The target is a DUF6318 domain-containing protein from the bacterium Intrasporangium, a "DUF" being a domain of unknown function. The binder is a 64-residue miniprotein built from four helices. Everything below is computed, structures and verdicts alike: a model judged each mutant, and no one has measured binding in a lab.

Target sequence: MTSTSVAPTTSALRATTTVDPVLARIPAAARAETMEGAAAYAAFYLRQLNEASKAGDPTLLDGLAMASCPMCATFYNSVSSLQAERQHHVGDALKVTDFEPLSFVDGKRTALVRVKLYAVPIVDAAGRQVDTTEADSGAFVATLAYEGRWYISRLQVAK
Starting binder sequence: MVSERVRRLFREFLEAIRRANEEAGEGEEEEEFISSVDLSFVYALFVALFPGGRDLFRELFRRR

Folding the sequences together gives this model.
């Protein structure tokens, strides 16, 4: 009875919770293979970097970028380093302020993402501040690839 | 005293910027935004990514 009474509930729960973890994190507006979807995906990716840094959890970046993206690897290593030291950002160090498509022609898909950086504490597991981030503004040019869904394939620091 | 890990991460960060720019094709719309990058933003981004980054930056530019 224990396994039987749990089996229907477990099956229904698995059916309702069987979600592609990466796909489930991608907002609907960022899924379409369109110029607008590509730009929204690039913005989503940078928002995920912020969330991952606040959580100290690099798995929030899993599957979002191609291994060939050097800056994406740097972002992953950054959050992995936070996790290894049991550190995290306290508050939003990065906010997307604007995003727009740049190119969407003949296999060239790029978007501009403007960001604002904020000064927030970085704390360890004891809640002690170990550093502070810096305020500024800037942008990224993201290059995107669609392989069944969006990936970041390149990320360049921009104005 | 800046850790060896932070120095490694800084080198990897700069290399990531360099590689992304060198691997990118010259694009009319993109070039305008890439060619005007502000060093202050590069600094602020690095400090956001890596604890100890402020100390490394002070060490690198202390006598300059």
């Amino acid at each position: 009875m224990t396994s039987t009474s749990v089996a229907p509930t477990t099956s229904a729960l698995r059916a309702t919770t069987t979600v592609d973890p990466v796909l489930a994190r991608i907002p609907a507006a960022a899924r379409a293979e369109t110029m607008e979807g590509a730009a929204a995906y690039a913005a989503f990716y940078l928002r995920q970097l912020n969330e991952a840094s606040k959580a100290g959890d690099p798995t929030l970046l899993d599957g979002l970028a191609m291994a060939s993206c050097p800056m994406c690897a740097t972002f992953y290593n950054s959050v992995s380093s936070l996790q290894a030291e049991r550190q995290h950002h306290v508050g939003d160090a990065l906010k997307v302020t604007d995003f727009e498509p740049l190119s969407f022609v003949d296999g060239k898909r790029t978007a501009l993402v403007r960001v604002k950086l904020y000064a927030v504490p970085i704390v360890d597991a004891a809640g002690r501040q170990v550093d502070t981030t810096e305020a500024d503004s800037g942008a990224f040019v993201a290059t995107l690839a669609y392989e069944g869904r969006w990936y970041i394939s390149r990320l360049q620091v921009a104005k | 005293m800046v850790s060896e890990r932070v120095r490694r991460l800084f080198r990897e960060f700069l290399e990531a910027i360099r590689r992304a720019n060198e691997e990118a094709g010259e694009g009319e719309e993109e070039e305008e935004f890439i060619s005007s990058v502000d060093l202050s933003f590069v600094y602020a981004l690095f400090v956001a990514l890596f604890p100890g980054g402020r100390d490394l930056f002070r060490e690198l530019f202390r006598r300059r």

The site on the target combines helices with the face of a sheet. Its middle is greasy, with Phe75, Leu102, Leu112, Val115, Leu117, Phe140 and Val157. Charges surround it: Lys108, Arg154 and Lys159 are basic, while Asp131, Glu134 and Asp136 are acidic. The starting binder lays helix 1 along Pro70 and Met71, helix 2 over the strands, and helix 3 across the middle, where its Phe41 sits among Val115, Leu117 and Phe140. Each mutant below is compared with the template, meaning the best design so far, and replaces it only if it is predicted to bind better.

The first mutant is Ser40Ala/Ala44Tyr/Phe50Met/Arg54Leu. Binding to the target after these four mutations is predicted, tentatively, to be much reduced, so the template stays. In the template, the binder's Ser40 hydrogen-bonds to the target's Asp136, Ala44 rests on Glu134, Phe50 covers Thr74 and Ser78, and Arg54 pairs with Glu134. The model settles on no reliable placement for the mutant, so its new contacts can't be read. One plausible factor is that Leu54 has no charge to offer Glu134, but the four changes can't be separated.

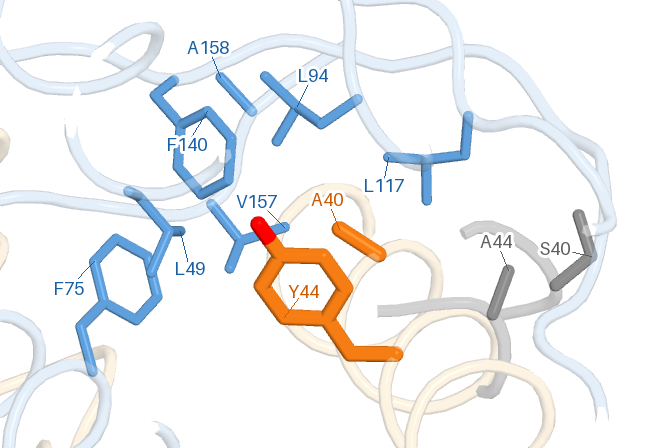
Close-up of Ser40Ala and Ala44Tyr laid onto the earlier design's pose, with old side chains in gray, new ones in orange, and target residues including Phe75, Leu117, Phe140 and Val157 in blue. These views use one predicted model apiece and draw its polar contacts as dashes; only those that persist from model to model count as bonds in the text.

Next comes Glu26Ile/Leu49Ile. The expected effect on the binder's hold on the target is a much looser grip, and the template is kept. Glu26, in the loop after helix 1, only grazes the target's Lys108; as isoleucine it grazes Gln156 instead. Leu49, at the end of helix 3, lies against Phe75 and Ser78, and its backbone hydrogen-bonds to Ser78. Ile49 keeps the side-chain contacts, but the backbone bond disappears. Isoleucine branches closer to the backbone than leucine does, which may disturb the fit, though these modest changes don't fully explain so large a drop.

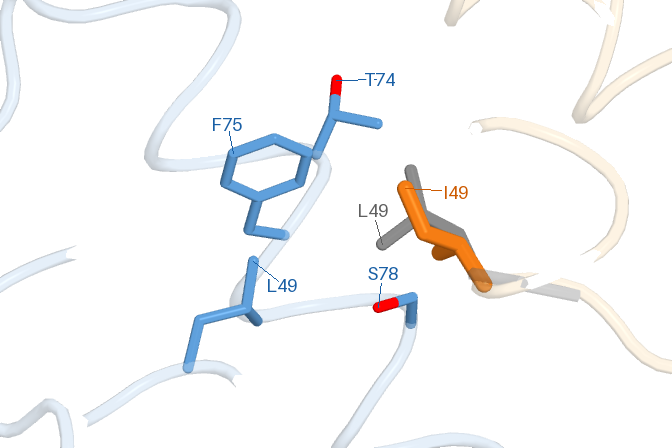
Close-up of Leu49Ile beside the target's Leu49, Thr74, Phe75 and Ser78.

The next mutant is Ile17Val/Asn21Gln/Gly27Asp/Phe33Tyr. Against the template, it likely wins on predicted binding, by a plain margin, and all four mutations are carried forward. On helix 1, Val17 keeps Met71 but gives up Val157. Gln21 swaps a hydrogen bond to Gln156 for contact with Gln156 and Val157, plus a side-chain hydrogen bond to Val157's backbone. Asp27 has no steady contact. Tyr33, on helix 2, stays on Leu102 and Leu112 just as Phe33 did, and keeps the backbone pairing with Lys159. Glu23 also forms a salt bridge with Arg154. Glutamine's longer side chain may help it reach Val157, but the gain belongs to the set.

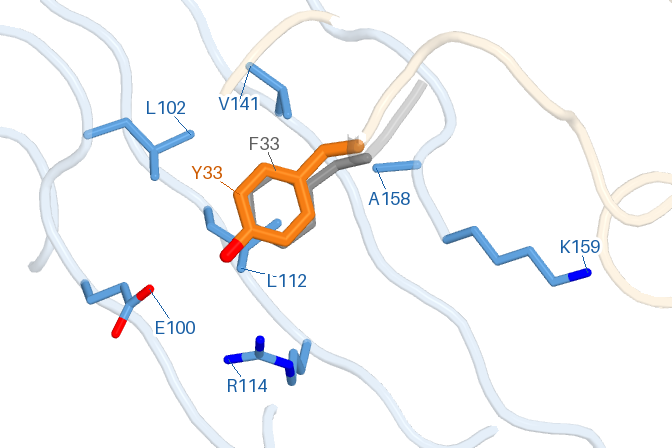
Close-up of Phe33Tyr near the target's Leu102, Leu112, Val141 and Lys159.

From this new template comes Leu49Tyr/Pro51Val. Binding to the target after the pair is predicted, tentatively, to be much reduced, and neither mutation is kept. Tyr49 still reaches Phe75 and keeps the backbone hydrogen bond to Ser78, while spreading onto the target's own Leu49, Ser53 and His89. Val51, in the loop before helix 4, holds on to Leu82 but trades Ile122 for Ser81 and Glu85. On helix 1, Arg19 loses Pro70 and Gln21 loses its contact with Gln156. The bulk of tyrosine may be too much for a spot that leucine fills, so more contacts at one position needn't mean a better interface.

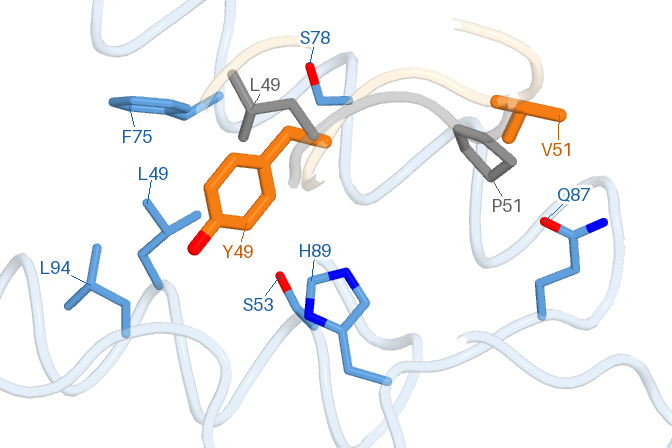
Close-up of Leu49Tyr and Pro51Val near the target's Leu49, Ser53, Phe75 and His89.

The next mutant is Ala44Arg/Pro51Ala. The computed hold on the target is neither tighter nor looser, and the template stands. Ala44 sits on helix 3 and only brushes Leu117, Glu134 and Asp136. Arg44 forms salt bridges with both acids, as opposite charges should. Elsewhere, Ser40 loses its hydrogen bond to Asp136, Leu49's backbone lets go of Ser78, and the smaller Ala51 touches Ile122 but no longer Leu82. The new charge pairs may simply be paid for by these losses.

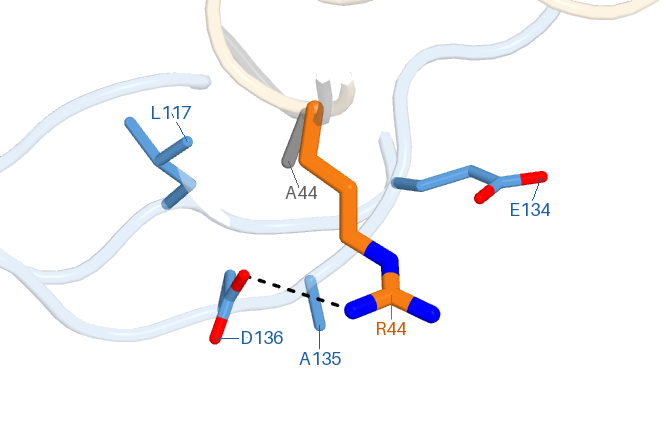
Close-up of Ala44Arg beside the target's Leu117, Glu134, Ala135 and Asp136.

Then comes Arg19Lys/Tyr33Asp/Phe50His/Phe57Asn. Against the template, this mutant likely loses on predicted binding by a wide margin, and it is dropped. Lys19 still rests on Pro70, and position 57, on helix 4, has no steady contact before or after. His50 gives up Thr74 and hydrogen-bonds to Ser78. The starkest change is at position 33: Tyr33 covers Leu102 and Leu112 and pairs with Lys159 through its backbone, whereas Asp33 keeps none of this. A small, charged side chain is a poor partner for two leucines, which probably contributes to the drop.

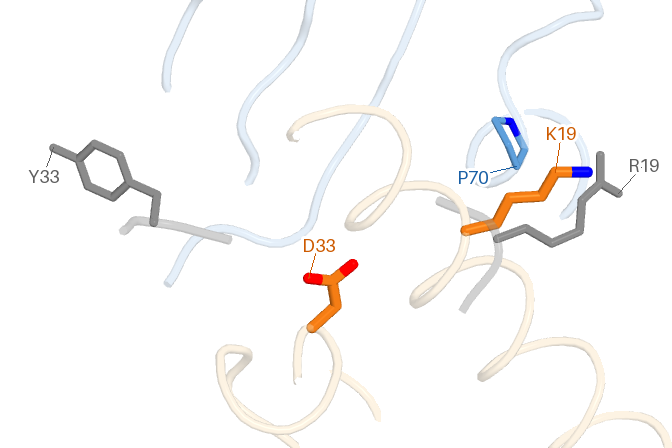
Close-up of Tyr33Asp and Arg19Lys, with the old binder laid onto the new pose and the target's Pro70 drawn.

Next is Gln21Ile/Ile34Val. Binding to the target after this pair is predicted, tentatively, to be much reduced, and the template remains. Gln21 touches Gln156 and Val157 and hydrogen-bonds to Val157's backbone; Ile21 has no steady contact at all. On helix 2, Val34 stays on Gln156 but loses Val141. Helix 1 also shifts its contacts, with Phe13 and Ala16 gaining Met71 while Val17 loses it. Isoleucine's side chain can't hydrogen-bond, so the lost bond at position 21 is a likely part of the cost.

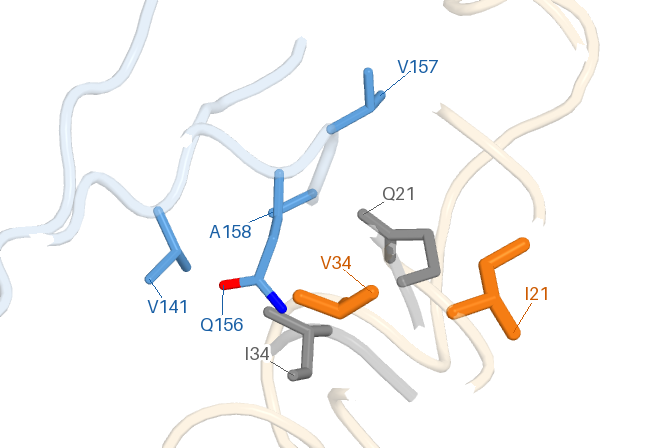
Close-up of Gln21Ile and Ile34Val near the target's Val141, Gln156, Val157 and Ala158.

The next mutant is Ala20Val/Glu26Thr. The modelled effect on the binder's hold is a much looser one, and the template is unchanged. Ala20, on helix 1, touches Gln156 and bonds to it through its backbone. Val20 keeps both and adds Pro70 and Arg154. In the current template Glu26 forms a salt bridge with Lys108; Thr26 hydrogen-bonds to Gln156 instead. Glu23's backbone also loses its bond to Gln156. Threonine carries no charge to answer the lysine, which may matter more than the extra contacts of Val20.

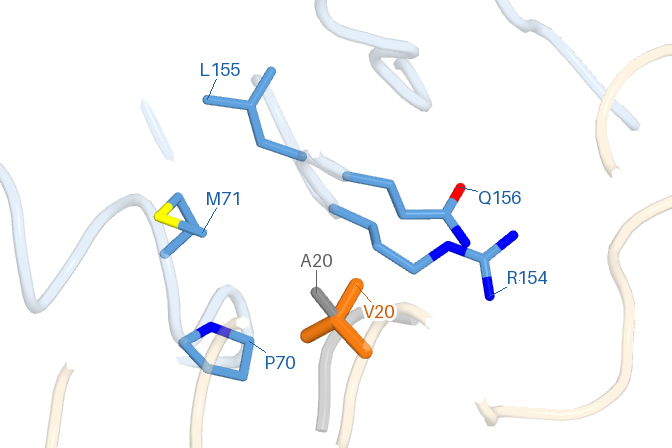
Close-up of Ala20Val beside the target's Pro70, Met71, Arg154 and Gln156.

Then comes Glu23Ala/Ile34Arg/Ala44Glu/Phe57Asn. Against the template, it likely loses on predicted binding, and heavily, so nothing is carried forward. Ala23 still touches Arg154 but can't form the salt bridge that Glu23 made, and the backbone bond to Gln156 goes too. Ile34 lies on Val141 and Gln156, while Arg34 merely skims Gln156. Glu44 now leans on Glu134 and Asp136, and position 57 again plays no steady part. Glu44 puts a negative charge beside two others, an unfavorable arrangement that probably adds to the loss.

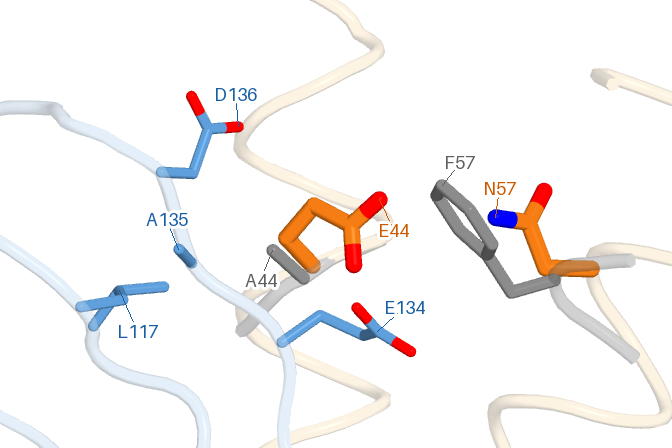
Close-up of Ala44Glu and Phe57Asn, with the target's Leu117, Glu134, Ala135 and Asp136.

The next mutant is Glu23Gly/Glu26Met/Phe50Leu/Arg54Phe. Binding to the target after these mutations is predicted, tentatively, to be much reduced, and the template stays. Three salt bridges vanish: Glu23 with Arg154, Glu26 with Lys108, and Arg54 with Glu134. Gly23, Met26 and Phe54 make only glancing contact in their place. Leu50 loses Thr74 and Ser78, and nearby Pro51 loses Ile122. Replacing three charged side chains that faced opposite charges is the simplest reading, though Leu50 may share the blame.

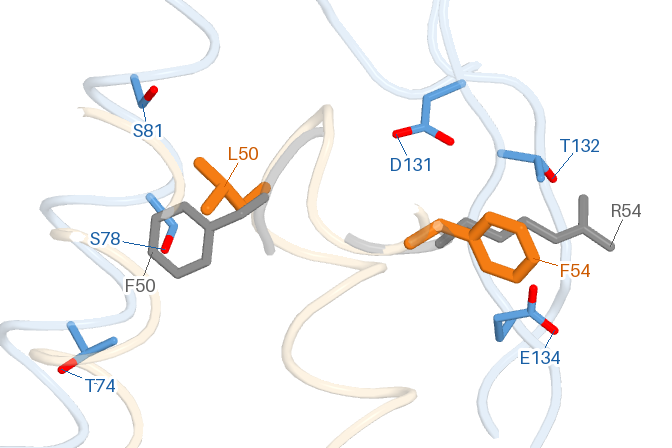
Close-up of Arg54Phe and Phe50Leu near the target's Thr74, Ser78, Thr132 and Glu134.

Next is Phe41Tyr/Ala44Val, both on helix 3. The predicted hold on the target is much looser, and the template is retained. Phe41 is the most buried-looking residue of the interface, touching Val115, Leu117, Ser137, Gly138, Phe140 and Val157. Tyr41 keeps Gly138 and Val157, adds Lys159, and hydrogen-bonds to Ser137's backbone, but it leaves Val115, Leu117 and Phe140. Val44 settles against Asp136. Tyrosine's polar hydroxyl may sit poorly among greasy neighbors, although Val44 can't be ruled out as a contributor.

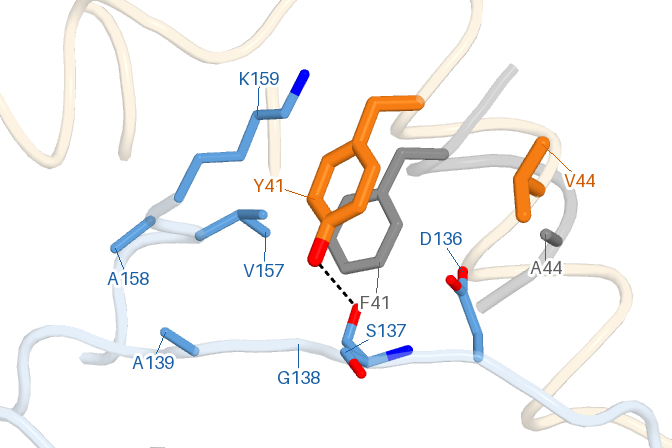
Close-up of Phe41Tyr and Ala44Val, with the old binder laid onto the new pose near the target's Asp136, Ser137, Gly138 and Val157.

The next mutant is Val17Ala/Glu26Asp/Ile34Thr/Ala44Glu. Against the template, it likely loses on predicted binding, by a plain margin, and is set aside. Ala17 has only a faint touch on Met71. Asp26 keeps the negative charge of Glu26 but has no steady contact with Lys108. Thr34 still meets Val141 and Gln156. Glu44 again sits close to Glu134 and Asp136, and Gln21 loses its contacts with Gln156 and the backbone of Val157. Aspartate's shorter side chain may be unable to reach the lysine, one likely cost among several.

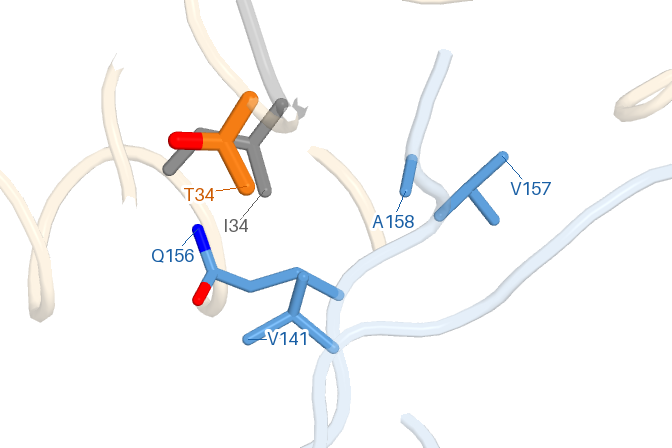
Close-up of Ile34Thr near the target's Val141, Gln156, Val157 and Ala158.

Then comes Gln21Phe/Ala48Arg. Binding to the target after this pair is predicted, tentatively, to be much reduced, and the template holds. Gln21 has its contacts with Gln156 and Val157, while Ala48, on helix 3, rests on Thr133 and bonds to His89 through its backbone. The model gives no dependable pose for the mutant, so what replaces them is unknown. Both new side chains are much larger than the old ones and might crowd the interface, but the contacts can't confirm it.

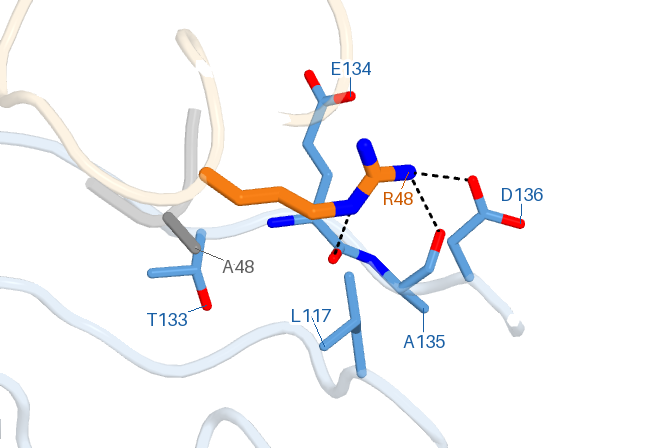
Close-up of Ala48Arg near the target's Leu117, Thr133, Glu134 and Asp136.

The next mutant is Tyr33Phe/Phe57Ala. The computed hold is neither tighter nor looser, and the template continues. Phe33 keeps Leu102, Leu112 and the backbone pairing with Lys159, exactly as Tyr33 had them. Position 57 touches nothing steadily in either form. Both aromatic rings cover the leucines, so the hydroxyl seems to matter little here.

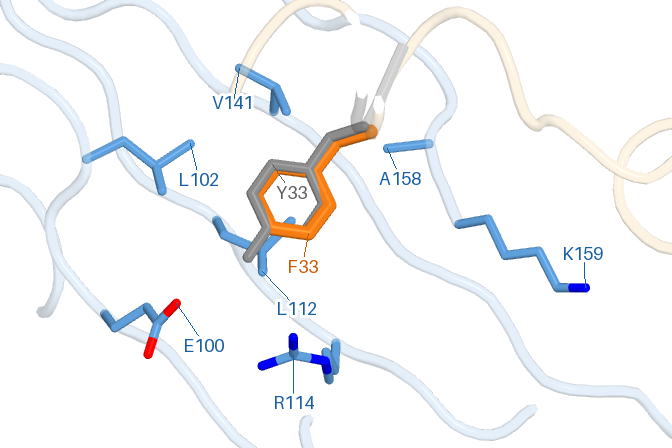
Close-up of Tyr33Phe near the target's Leu102, Leu112, Val141 and Lys159.

Next is Ala44Leu/Leu60Val. Against the template, it likely wins on predicted binding, by a plain margin, and both mutations join the template. Leu44 rests firmly on Glu134 and Asp136, where Ala44 only brushed them. Position 60, on helix 4, has no steady contact before or after. In the loop before helix 3, Asp38 gains a salt bridge with Lys159 and Val37 gains Ala158. In exchange, Ser40 and Phe41's backbone lose their hydrogen bonds to Asp136, and Ala48 loses Thr133. Leucine's larger side chain offers more surface without adding a charge, which may help, though the pair was tested together.

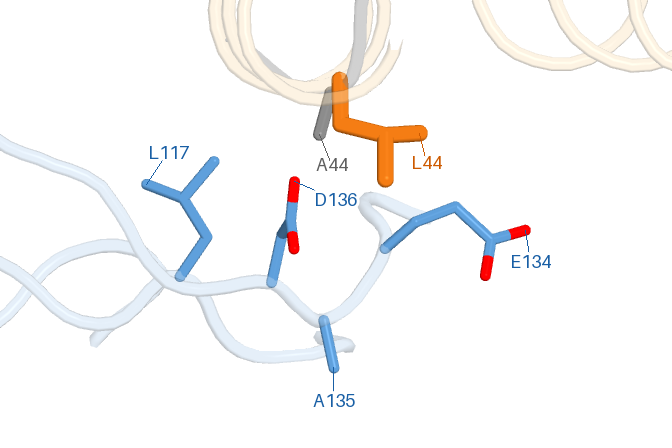
Close-up of Ala44Leu beside the target's Leu117, Glu134, Ala135 and Asp136.

On the updated template comes Ala20Gly/Ser35Gly. Binding to the target after the two mutations is predicted, tentatively, to be much reduced, and they are not kept. Gly20 retains the backbone hydrogen bond to Gln156 but loses the side-chain contact. Gly35, on helix 2, brushes Lys159, where Ser35 had no steady contact. Gln21 also lets go of Gln156 and Val157, and Glu30 leaves Val141. Glycine makes helices more flexible, and with one in each of two helices, that may be the larger cost.

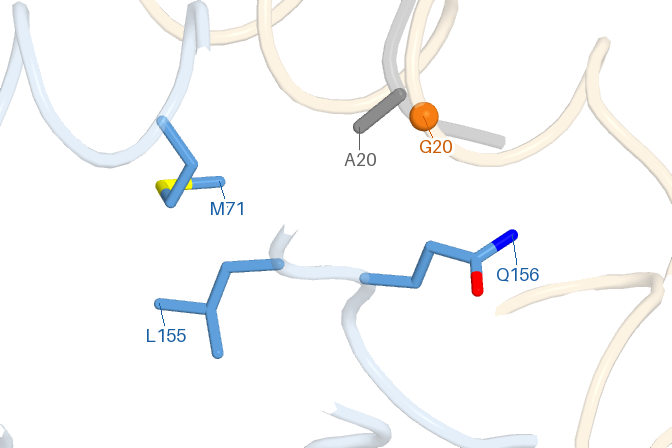
Close-up of Ala20Gly near the target's Met71, Leu155 and Gln156.

Then comes Ala20Gly/Ile34Val. The modelled hold on the target is looser, plainly so, and the template is unchanged. Here Gly20 loses even its backbone bond and only skims Arg154 and Gln156. Val34 keeps Val141 and Gln156 and adds Ala158. Glu26 loses its salt bridge with Lys108, and Asp38 ends up near Asp136, two like charges. Since Val34 keeps its contacts, the flexible glycine is the likelier suspect, but the pair leaves this open.

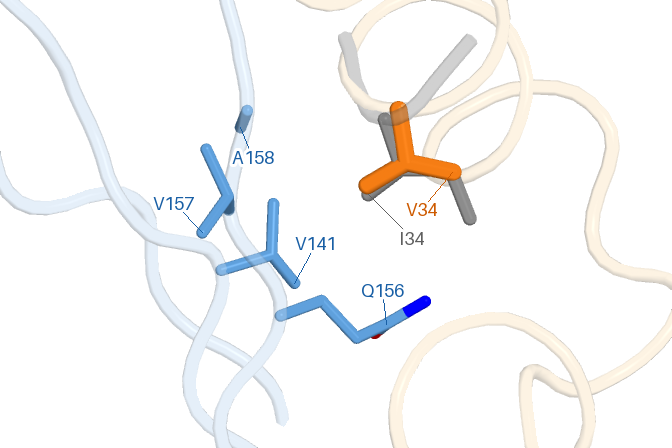
Close-up of Ile34Val near the target's Val141, Gln156, Val157 and Ala158.

That leaves the template with Leu44 and Val60 as the best design overall, predicted to bind plainly better than the start. It carries Ile17Val, Asn21Gln, Gly27Asp, Phe33Tyr, Ala44Leu and Leu60Val.

Best binder sequence: MVSERVRRLFREFLEAVRRAQEEAGEDEEEEEYISSVDLSFVYLLFVALFPGGRDLFREVFRRR

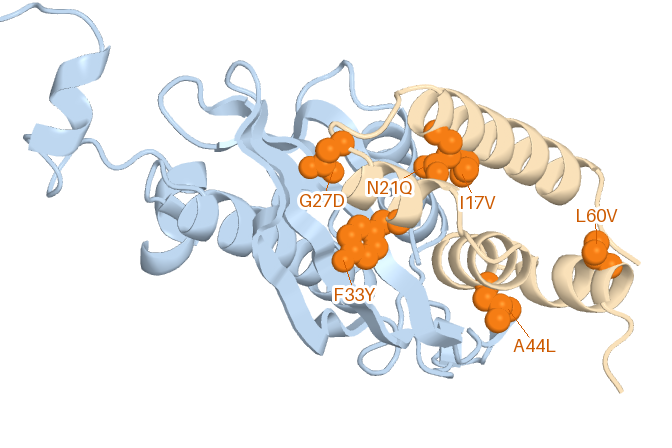
The whole final complex, with the target in pale blue, the binder in pale orange, and the side chains that differ from the start as orange spheres.

What does this target want from a binder? The predictions favor a greasy center ringed by matched charges. At position 33, an aromatic ring over Leu102 and Leu112 suits the site, and phenylalanine and tyrosine look interchangeable; the mutant with aspartate there fares badly. Phe41 belongs among Val115, Leu117 and Phe140, and Leu49 against Phe75 and Ser78. The replacements tried at these two spots all sit in losing mutants, though always alongside another change.

Around the rim, the predictions favor acids at 23 and 26 facing Arg154 and Lys108, and a base at 54 facing Glu134. At 26, length may count as well as charge. Position 44 faces Glu134 and Asp136: leucine appears in a winning pair, arginine in a tie, and glutamate only in losing sets, so a negative charge is best avoided there.

On helix 1, Gln21 reaches the edge strand with a polar side chain, and both greasy substitutes come with large losses. Ala20 is best left as a small, helix-friendly residue, since glycine and valine both appear only in losing pairs. Positions 57 and 60 touch nothing steadily, so they say little about the interface. Most mutations here were tested in company, so these are leanings to test one at a time.